# A nanobody on the helix and strands of a BON domain

The surface this nanobody covered on its target, a bacterial BON domain-containing protein, was made of a helix, the β-strands beside it and the loops at their ends. It mixed greasy side chains with polar and charged ones, and it included a stretch of exposed strand backbone.

Target sequence: MLREDFFIQSNVRRILVRSHIDYSELTFGTVRGVVYLQGRLKILGAYSHGASIEDEELGARTLRSLELKIRGIPGVVDIKFQLVNWKKEKGQWTPTEKKE

Starting nanobody: QVQLVETGGGLVQAGGSLRLSCAASGRTFGIIGMAWFRQAPGTEREFVALIYGEGNTDYADSVKGRFVISRDNDKNMAYLQMNSLKSEDTAIYYCGALRSYTLNPRLVEKLVAYWGQGTQVTVSS

In silico complex, binder last:
């Protein structure tokens, strides 16, 4: 069980580094096959002035892609997002932070 | 609760070596990484080395090539082999345990959930 979580951690790391995101404020953990993704998820190089409709759509697609890839890792039971800048309601990802 | 106990500190001449050990006990399931920090008098605590359970490591530039971190996951032990010691390495060395993974070394200290009491390393000229 502990070794399975380390396998999951290695694969989550690989997925994150390949996802064109700014993971500088992102953390994750795995406990008994549940992956916790925490912090801020920002799209690498996409934002110069703050959120736009195009950036929101790209972020939402990125989050859905990450969810699918992580759930596909052997041994993953569930993924729980604890992001401060995104929320999922009724299956839809929307940003929670606005900068003026 | 998790307890961390550091051992292996002491006095050593410059150019010498020491091996620090950190033993974790208690509710250790969910500890996914172990790190070493150090603090000299009058300074802020600084990152030294980090190892995650899958084997990924990171080092401060000041110790890279001289220090080697390792881990025995089955025994909940972390080790810091310190070679080519310099007077600047004199500090209290602290072991820390992480429950979260980060790809950003600047976040490591903030993610430490449990700290040890520290062990003194003194490098004499």
């Amino acid at each position: 069980m502990l070794r399975e979580d380390f396998f999951i951690q290695s694969n989550v790391r690989r997925i994150l580094v390949r996802s064109h995101i700014d993971y500088s404020e992102l953390t994750f953990g795995t406990v008994r096959g549940v992956v916790y993704l925490q912090g801020r998820l920002k799209i690498l190089g996409a934002y110069s002035h703050g959120a736009s409709i195009e950036d929101e759509e790209l972020g939402a697609r990125t989050l859905r892609s990450l969810e699918l890839k992580i759930r596909g890792i052997p041994g993953v039971v569930d993924i729980k997002f604890q992001l401060v800048n995104w929320k999922k309601e009724k299956g839809q990802w929307t940003p929670t932070e606005k900068k003026e | 609760q998790v307890q961390l106990v550091e051992t292996g500190g002491g006095l050593v001449q410059a150019g010498g070596s020491l091996r620090l050990s950190c033993a974790a006990s208690g509710r250790t399931f969910g500890i996914i990484g172990m790190a070493w920090f150090r603090q000299a008098p009058g300074t802020e605590r600084e990152f030294v080395a980090l190892i995650y359970g899958e084997g990924n490591t990171d080092y401060a530039d000041s110790v890279k090539g001289r220090f080697v971190i390792s881990r025995d996951n089955d025994k909940n032990m972390a080790y810091l082999q310190m070679n080519s010691l310099k007077s600047e390495d004199t500090a209290i060395y602290y072991c820390g345990a992480l429950r979260s993974y980060t790809l950003n070394p600047r976040l490591v200290e903030k993610l430490v959930a449990y700290w040890g009491q520290g062990t003194q390393v003194t490098v004499s000229s």

Residues are numbered sequentially along each chain, not by an antibody scheme. Every structure and binding effect described here was computed, and none was measured. A script chose the changes and applied them to the best design so far, called the working design.

At the start, the nanobody's CDR1 and CDR2 loops met the target's helix around F6, Q9 and S10, helped by framework residues N73 and D74. CDR3 reached from the helix across to the target's residues Y23 through F28.

## Where the loops meet the helix and strand

Trial 1 combined G30S, G53N and S100G, which appeared to compromise predicted binding. In the binder, G30 in CDR1 had made no lasting contact, G53 in CDR2 had grazed the target's F6, and S100 in CDR3 had brushed its T27, F28 and Q38. The variant could not be placed reliably on the target, and such faint contacts did not reveal which change was responsible.

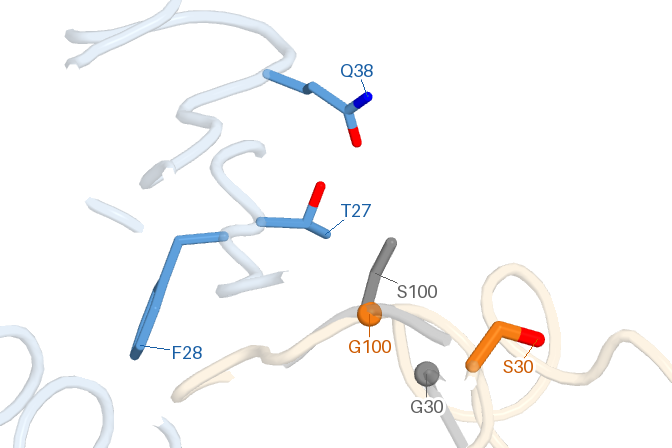
S100G and G30S near target residues T27, F28 and Q38, with old side chains in gray, new ones in orange and the target's residues in blue. Here and below, any dashes link polar atoms that lie close in one sampled model; the discussion ignores those that don't recur across predictions.

Trial 2, N56Y, brought no real change from the working design in predicted binding. The CDR2 asparagine had only skimmed the target's R13, whereas the tyrosine rested against it. The binder's E54 gained a salt bridge to R13 and its Y101 reached the target's Q9, but its D74 lost a salt bridge to R3. Gains and losses may have cancelled, and N56 stayed.

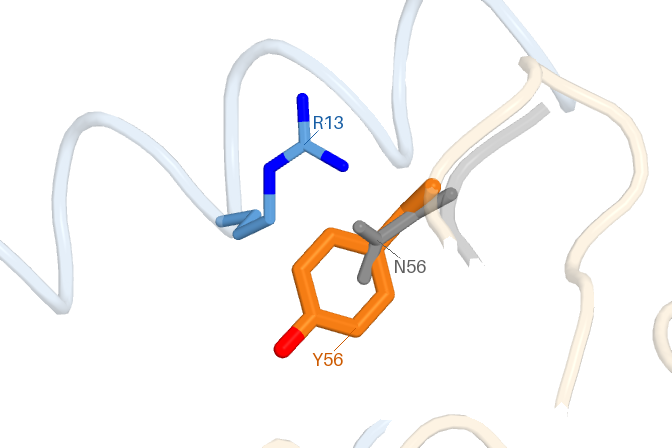
N56Y beside the target's R13.

With Y101D applied in trial 3, modelled binding was reduced. This CDR3 tyrosine had lain against the target's R13 and F28, with a hydrogen bond from its backbone to that of F28. The aspartate variant found no dependable placement. A charge probably suited the neighbourhood of a phenyl ring poorly, even with an arginine close by.

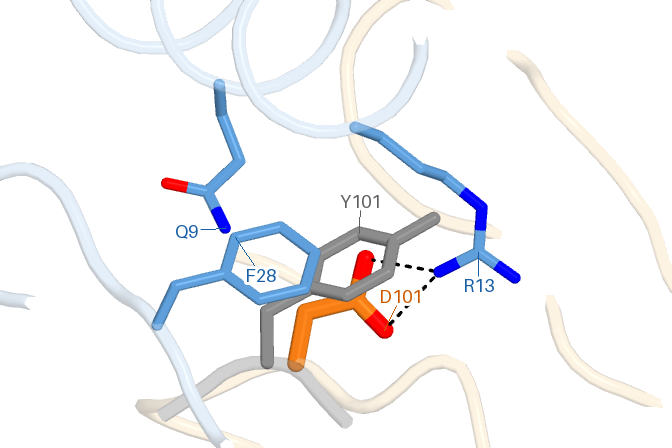
Y101D with target residues Q9, R13 and F28.

After S100R and Y101V in trial 4, predicted affinity stood above that of the working design. Where the binder's serine had hardly reached the target, R100 lay along T27 and hydrogen-bonded to Q38. V101 kept both the backbone bond and the contact with the target's F28, and traded R13 for Q9. Elsewhere, the binder's F29, I32 and Y52 gained contacts with the target's R32, F6 and R13, respectively.

Arginine offers reach and a hydrogen-bonding tip, while valine is nonpolar and comfortable in a strand. Either could have helped, and both were carried forward.

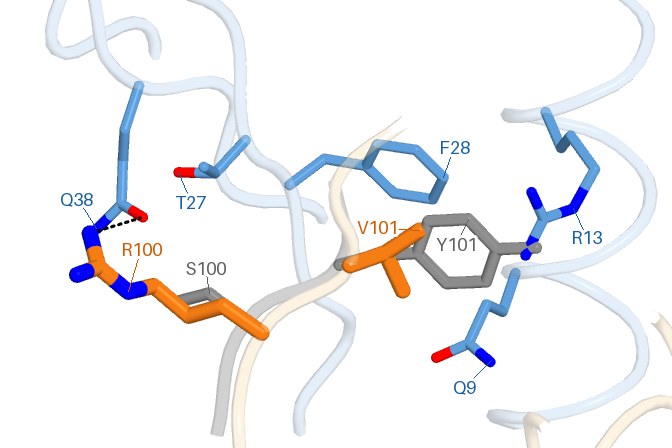
Y101V and S100R among target residues Q9, R13, T27, F28 and Q38.

## CDR1, CDR2 and the face of the helix

Trial 5 made G30S, I32N and L111I, which together appeared to boost predicted binding. The binder's I32 had leaned on the target's F6, while N32 lightly touched M1, Q9, G29 and T30. Position 30 still had no lasting contact, and position 111 in CDR3 stayed against the target's T27. The binder's L107 picked up a contact with the target's E25. These modest shifts did not clearly explain the gain, but all three changes joined the working design.

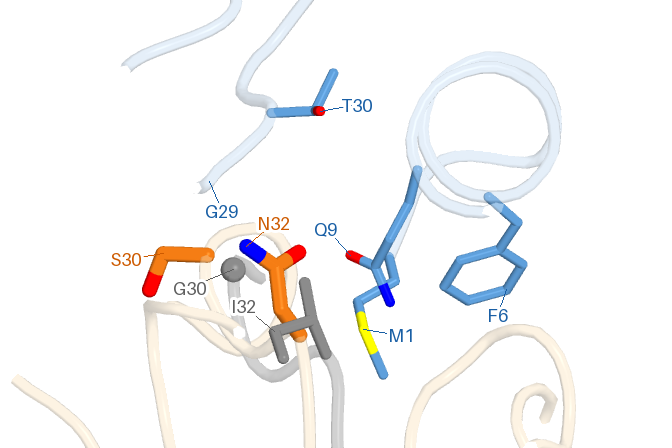
I32N and G30S near target residues M1, F6, Q9, G29 and T30.

Trial 6, E54F, was a large predicted regression from the working design. By then this CDR2 glutamate sat against the target's Q9 and S10, hydrogen-bonding to Q9 and forming a salt bridge with R13. Phenylalanine stayed against Q9 and S10 but made neither polar interaction. A bulky ring may have been awkward so close to the helix.

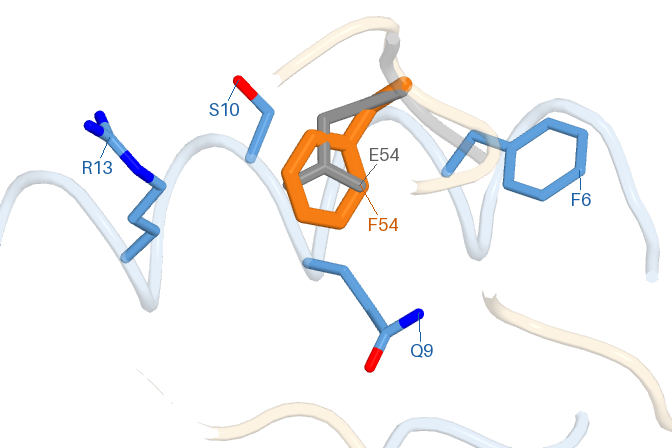
E54F facing target residues F6, Q9, S10 and R13.

With N32Y in trial 7, expected binding was sharply reduced. The binder's asparagine had sat lightly between the target's M1, Q9, G29 and T30, and the tyrosine variant gave no trustworthy complex. The gap between helix and strand was plausibly too narrow for a ring.

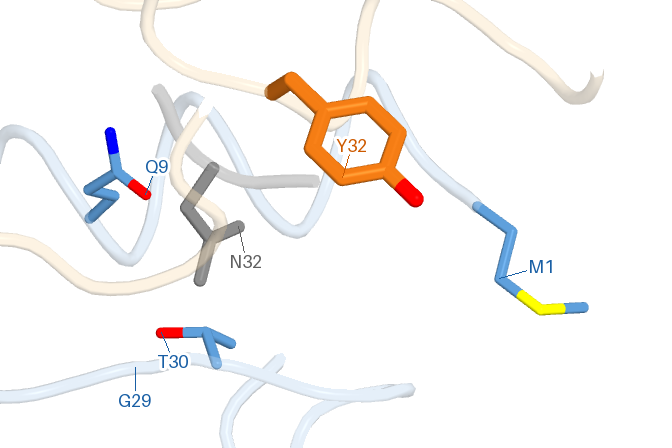
N32Y among target residues M1, Q9, G29 and T30.

Predicted affinity after E54A, in trial 8, stood far above that of the working design. Alanine gave up the salt bridge to the target's R13, but nestled against F6, Q9 and S10 and hydrogen-bonded to Q9 through its backbone. The binder's Y52 gained contacts with the target's Q9 and F28, and its T28 formed a backbone-to-backbone hydrogen bond with the target's M1.

Phenylalanine and alanine both removed the charge, with opposite results, so size was the likelier explanation. A small side chain may have let the loop settle closer to the helix. A54 was kept.

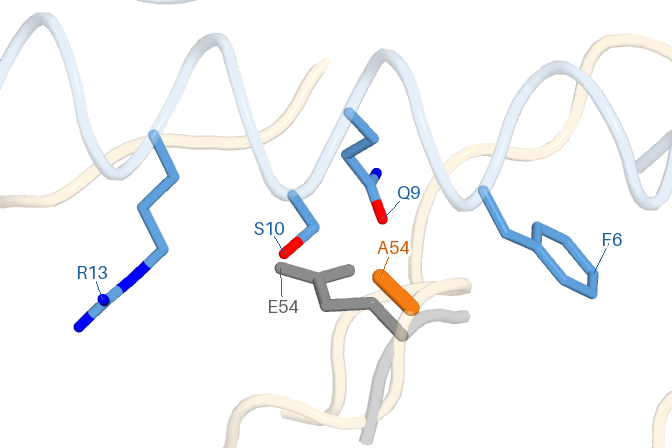
E54A facing target residues F6, Q9, S10 and R13.

In trial 9, T28Y and I31A appeared to compromise predicted binding severely. Both CDR1 residues had been at the target's M1, with T28 bonded through its backbone and I31 just touching. No reliable arrangement emerged for the variant. A backbone bond needs no particular side chain, so the loop's shape may have been disturbed, though the contacts could not say by which change.

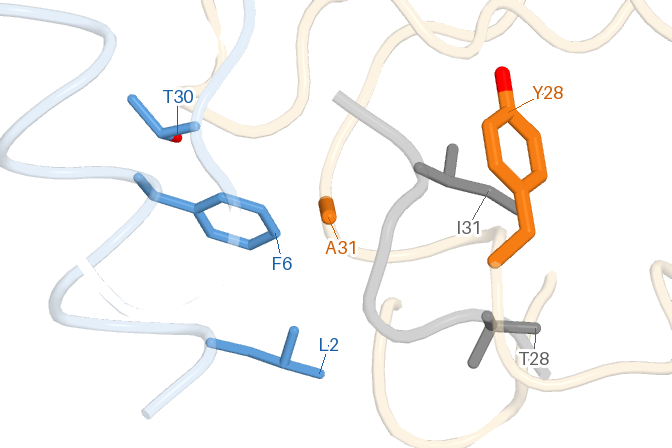
I31A and T28Y near target residues L2, F6 and T30.

Trial 10, Y52R, marked a steep drop from the working design in modelled binding. The CDR2 tyrosine had spanned the target's Q9, R13 and F28, whereas arginine only grazed Q9. The binder's L103 gained the target's F28 but lost V17, while its A54 and N56 came away from F6 and R13. The ring had probably filled the space between helix and strand, and a positive charge beside R13 may have added repulsion.

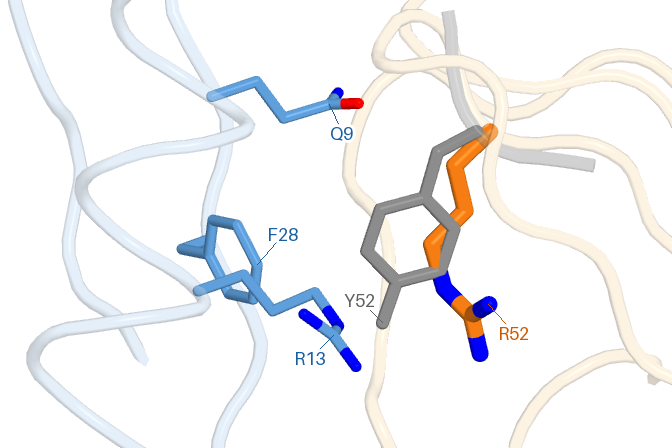
Y52R with target residues Q9, R13 and F28.

## Across CDR3 and its neighbouring loops

With N104S in trial 11, predicted binding was maintained. The CDR3 asparagine had touched the target's S24 and hydrogen-bonded to its backbone. Serine kept the touch without the bond, and the binder's L107 also reached S24. That hydrogen bond seemed to be dispensable or easily compensated. The working design retained N104.

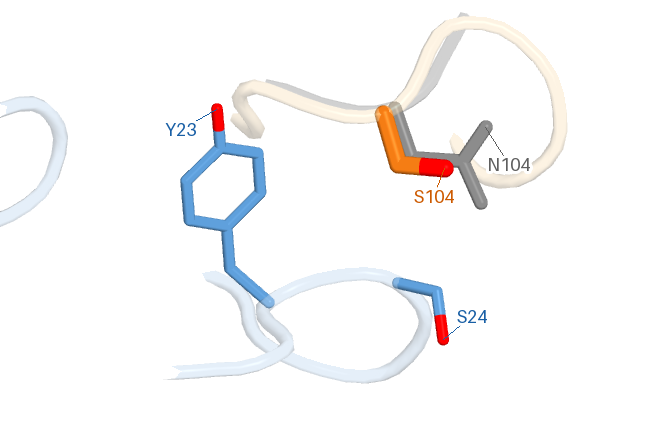
N104S beside target residues Y23 and S24.

After G53S and R100F in trial 12, computed affinity fell far below that of the working design. The binder's S53 kept the glycine's backbone hydrogen bond to the target's Q9 and added contact with F6. F100 lay against the target's F28, G29, Y36 and Q38, but lacked the arginine's contact with T27 and hydrogen bond to Q38. The bond between binder T28 and target M1 also disappeared. This trial alone could not divide the cost between the changes.

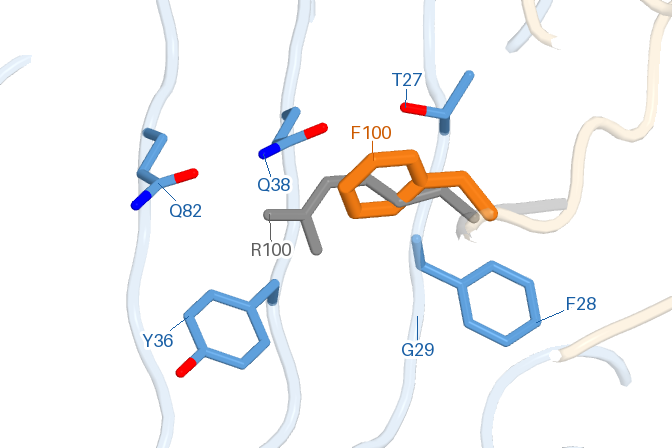
R100F over target residues T27, F28, G29, Y36, Q38 and Q82.

Trial 13 combined S30K, I31V and N56Q, which appeared to weaken predicted binding greatly. The binder's position 30 swapped a faint touch on the target's V31 for one on M1, position 31 lost its hold on M1, and position 56 stayed against R13. The binder's L103 gained the target's L16, but CDR1 lost its T28 bond to M1, its F29 contact with the target's V31 and its N32 backbone bond to Q9. The pattern suggested a shift in CDR1, without singling out a change.

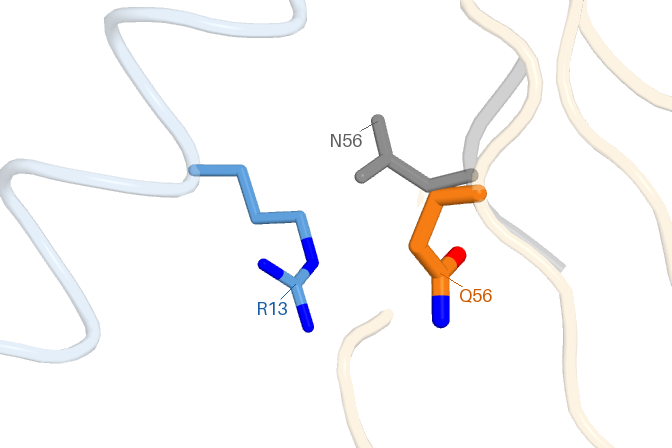
N56Q beside the target's R13.

Trial 14, with Y52N, N56E and L103Y, was a major predicted step down from the working design. All three original residues had touched the target's R13, with Y52 also covering Q9 and F28, and L103 covering V17 and Y23. The variant could not be positioned with any certainty. Losing the ring at 52 or crowding the leucine's greasy patch could each have hurt, and a possible charge partner for R13 did not rescue the combination.

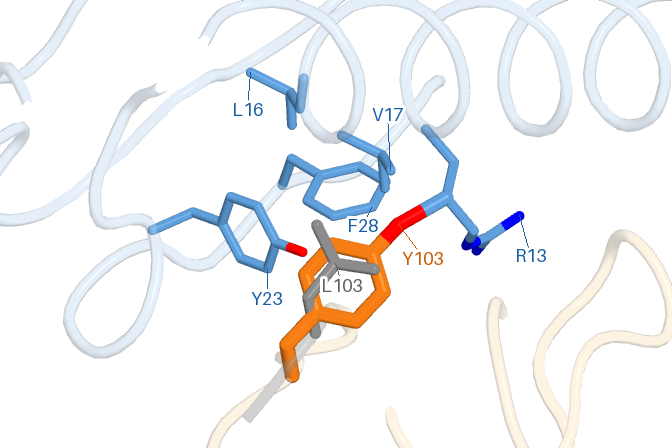
L103Y among target residues R13, L16, V17, Y23 and F28.

With Y52D, G53H and R100G in trial 15, expected binding was greatly reduced. The changes removed the binder's ring over the target's Q9, R13 and F28, added bulk where G53 bonded to Q9, and deleted the side chain that reached Q38. No credible complex was obtained, and any of the three might have been enough.

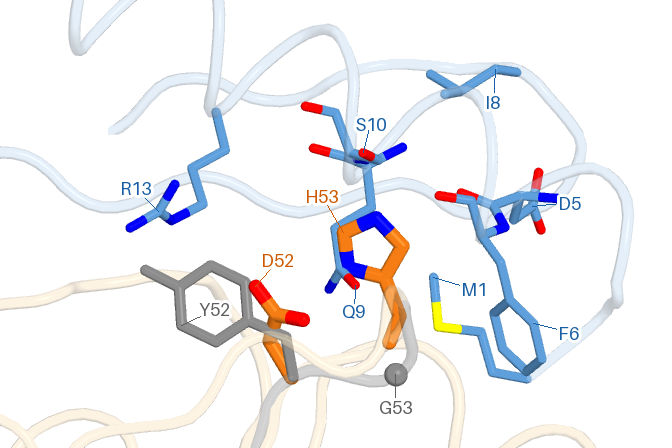
G53H and Y52D, with the variant laid onto the earlier design's pose, near target residues F6, Q9, S10 and R13.

## Along the target's strands

Predicted affinity after F29V and N32L, in trial 16, stood far below that of the working design. The binder's F29 had covered the target's V31 and R32, and valine made no lasting contact. N32 was by now well connected, touching the target's M1 and G29 and hydrogen-bonding to Q9 and the backbone of T30. Leucine kept only the G29 contact and a backbone bond to Q9, as its side chain cannot hydrogen-bond. The binder's V101 gained Q9, but its Y52 lost Q9 and R13 and its T28 lost M1. Both changes plausibly contributed.

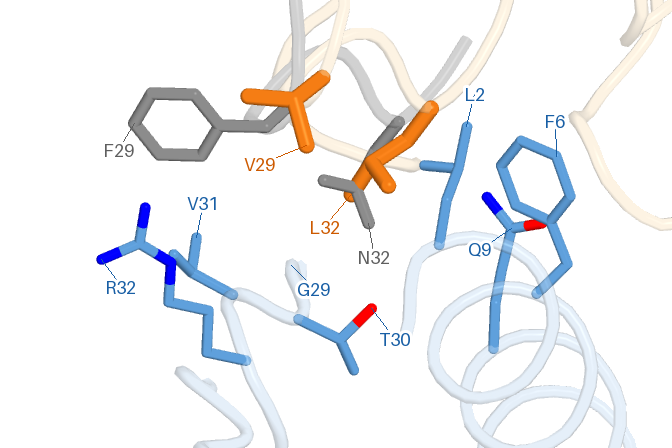
N32L and F29V near target residues Q9, G29, T30, V31 and R32.

In trial 17, N32D, N56Q and L103S appeared to compromise modelled binding heavily. Where the binder's N32 had linked the target's Q9 and T30, N56 had met R13, and L103 had covered R13, V17 and Y23, no dependable interface could be described. Aspartate lacks asparagine's hydrogen-bond donor, and serine offers little to a greasy patch, but neither explanation was tested alone.

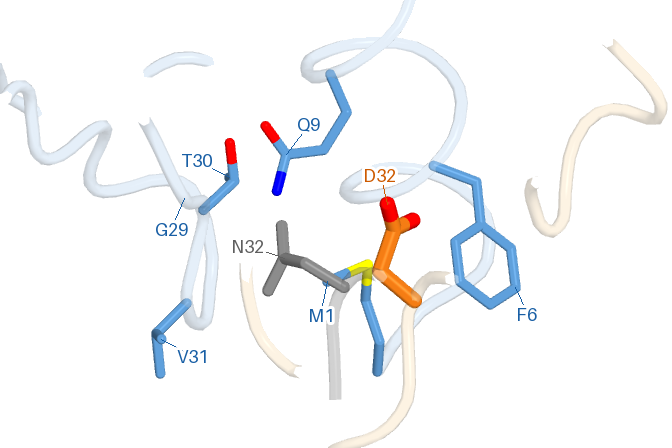
N32D among target residues M1, F6, Q9, G29, T30 and V31.

Trial 18, F29W with N104S, was a large predicted regression from the working design. The binder's W29 left the target's V31 and R32 and made a backbone bond with M1 instead, while S104 again touched S24 without a hydrogen bond. The binder's L103 gained the target's L16, but its N32 lost G29 and its Y52 lost Q9 and F28. Since N104S alone had been neutral, the tryptophan was the probable cause, perhaps being too large for the phenylalanine's place.

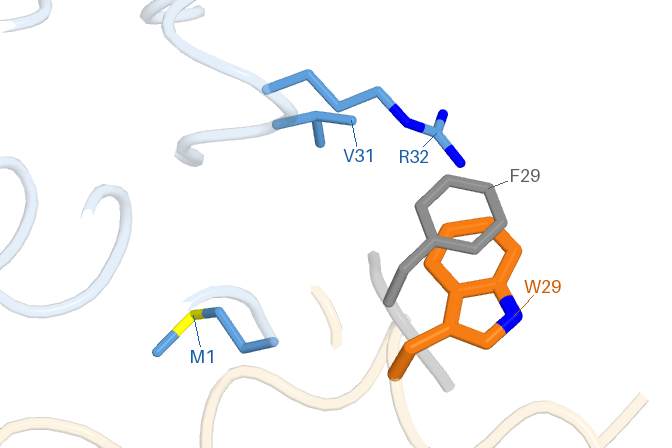
F29W near target residues M1, V31 and R32.

With R100F alone in trial 19, predicted binding was reduced. As before, the ring spread over the target's F28, G29, Y36 and Q38, giving up the T27 contact and the Q38 hydrogen bond, and binder T28 lost its bond to M1. Aromatic contact apparently could not replace what arginine provided. The drop was smaller than in trial 12, suggesting that G53S had added a cost there.

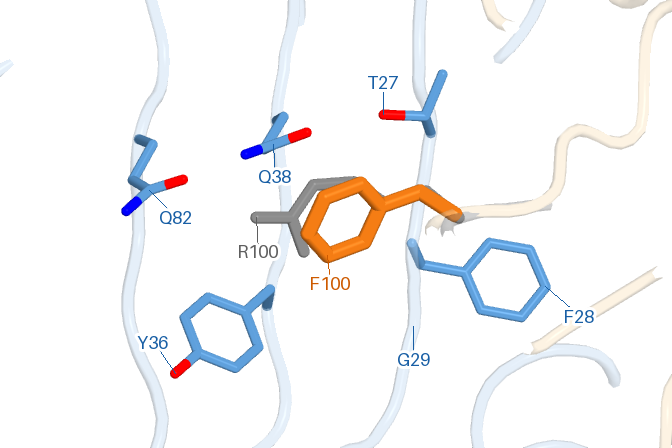
R100F alone over target residues T27, F28, G29, Y36, Q38 and Q82.

## The whole interface

The best design came from trial 8 and carried G30S, I32N, E54A, S100R, Y101V and L111I. Its predicted binding was far better than that of the starting nanobody, and its interface was modelled with confidence.

Final nanobody: QVQLVETGGGLVQAGGSLRLSCAASGRTFSINGMAWFRQAPGTEREFVALIYGAGNTDYADSVKGRFVISRDNDKNMAYLQMNSLKSEDTAIYYCGALRRVTLNPRLVEKIVAYWGQGTQVTVSS

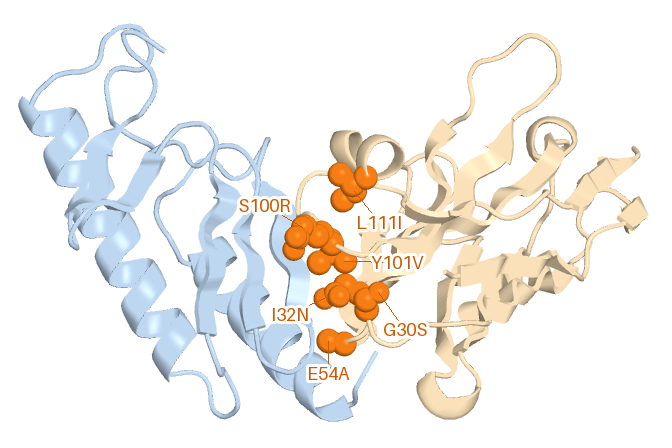
The final complex, with the target in pale blue, the binder in pale orange and the side chains that differ from the start as orange spheres.

## What this surface asks of a binder

At the helix, the predictions favored a close, compact CDR2. Alanine at 54 gave the clearest gain from a single change, and glycine at 53 was preferred in every combination tried. Their backbones bonded to the target's Q9, while tyrosine at 52 bridged Q9, R13 and F28. In CDR1, the predictions favored phenylalanine at 29 over the target's V31 and R32, and a small, neutral amide at 32 linking Q9 to the backbone of T30.

Along the strands, they favored arginine at 100 to reach the target's Q38, and an uncharged residue such as valine at 101, paired with the backbone of the target's F28. Leucine at 103 covered the target's R13, V17 and Y23, although it was never varied alone. Binder positions 56 and 104 each tolerated a substitution.

The predictions argued against large rings at 32 and 54, arginine at 52, aspartate at 101, and changes that pulled CDR1 away from the target's M1. Overall, they favored a snug fit with backbone hydrogen bonds over added bulk, even at the price of a salt bridge.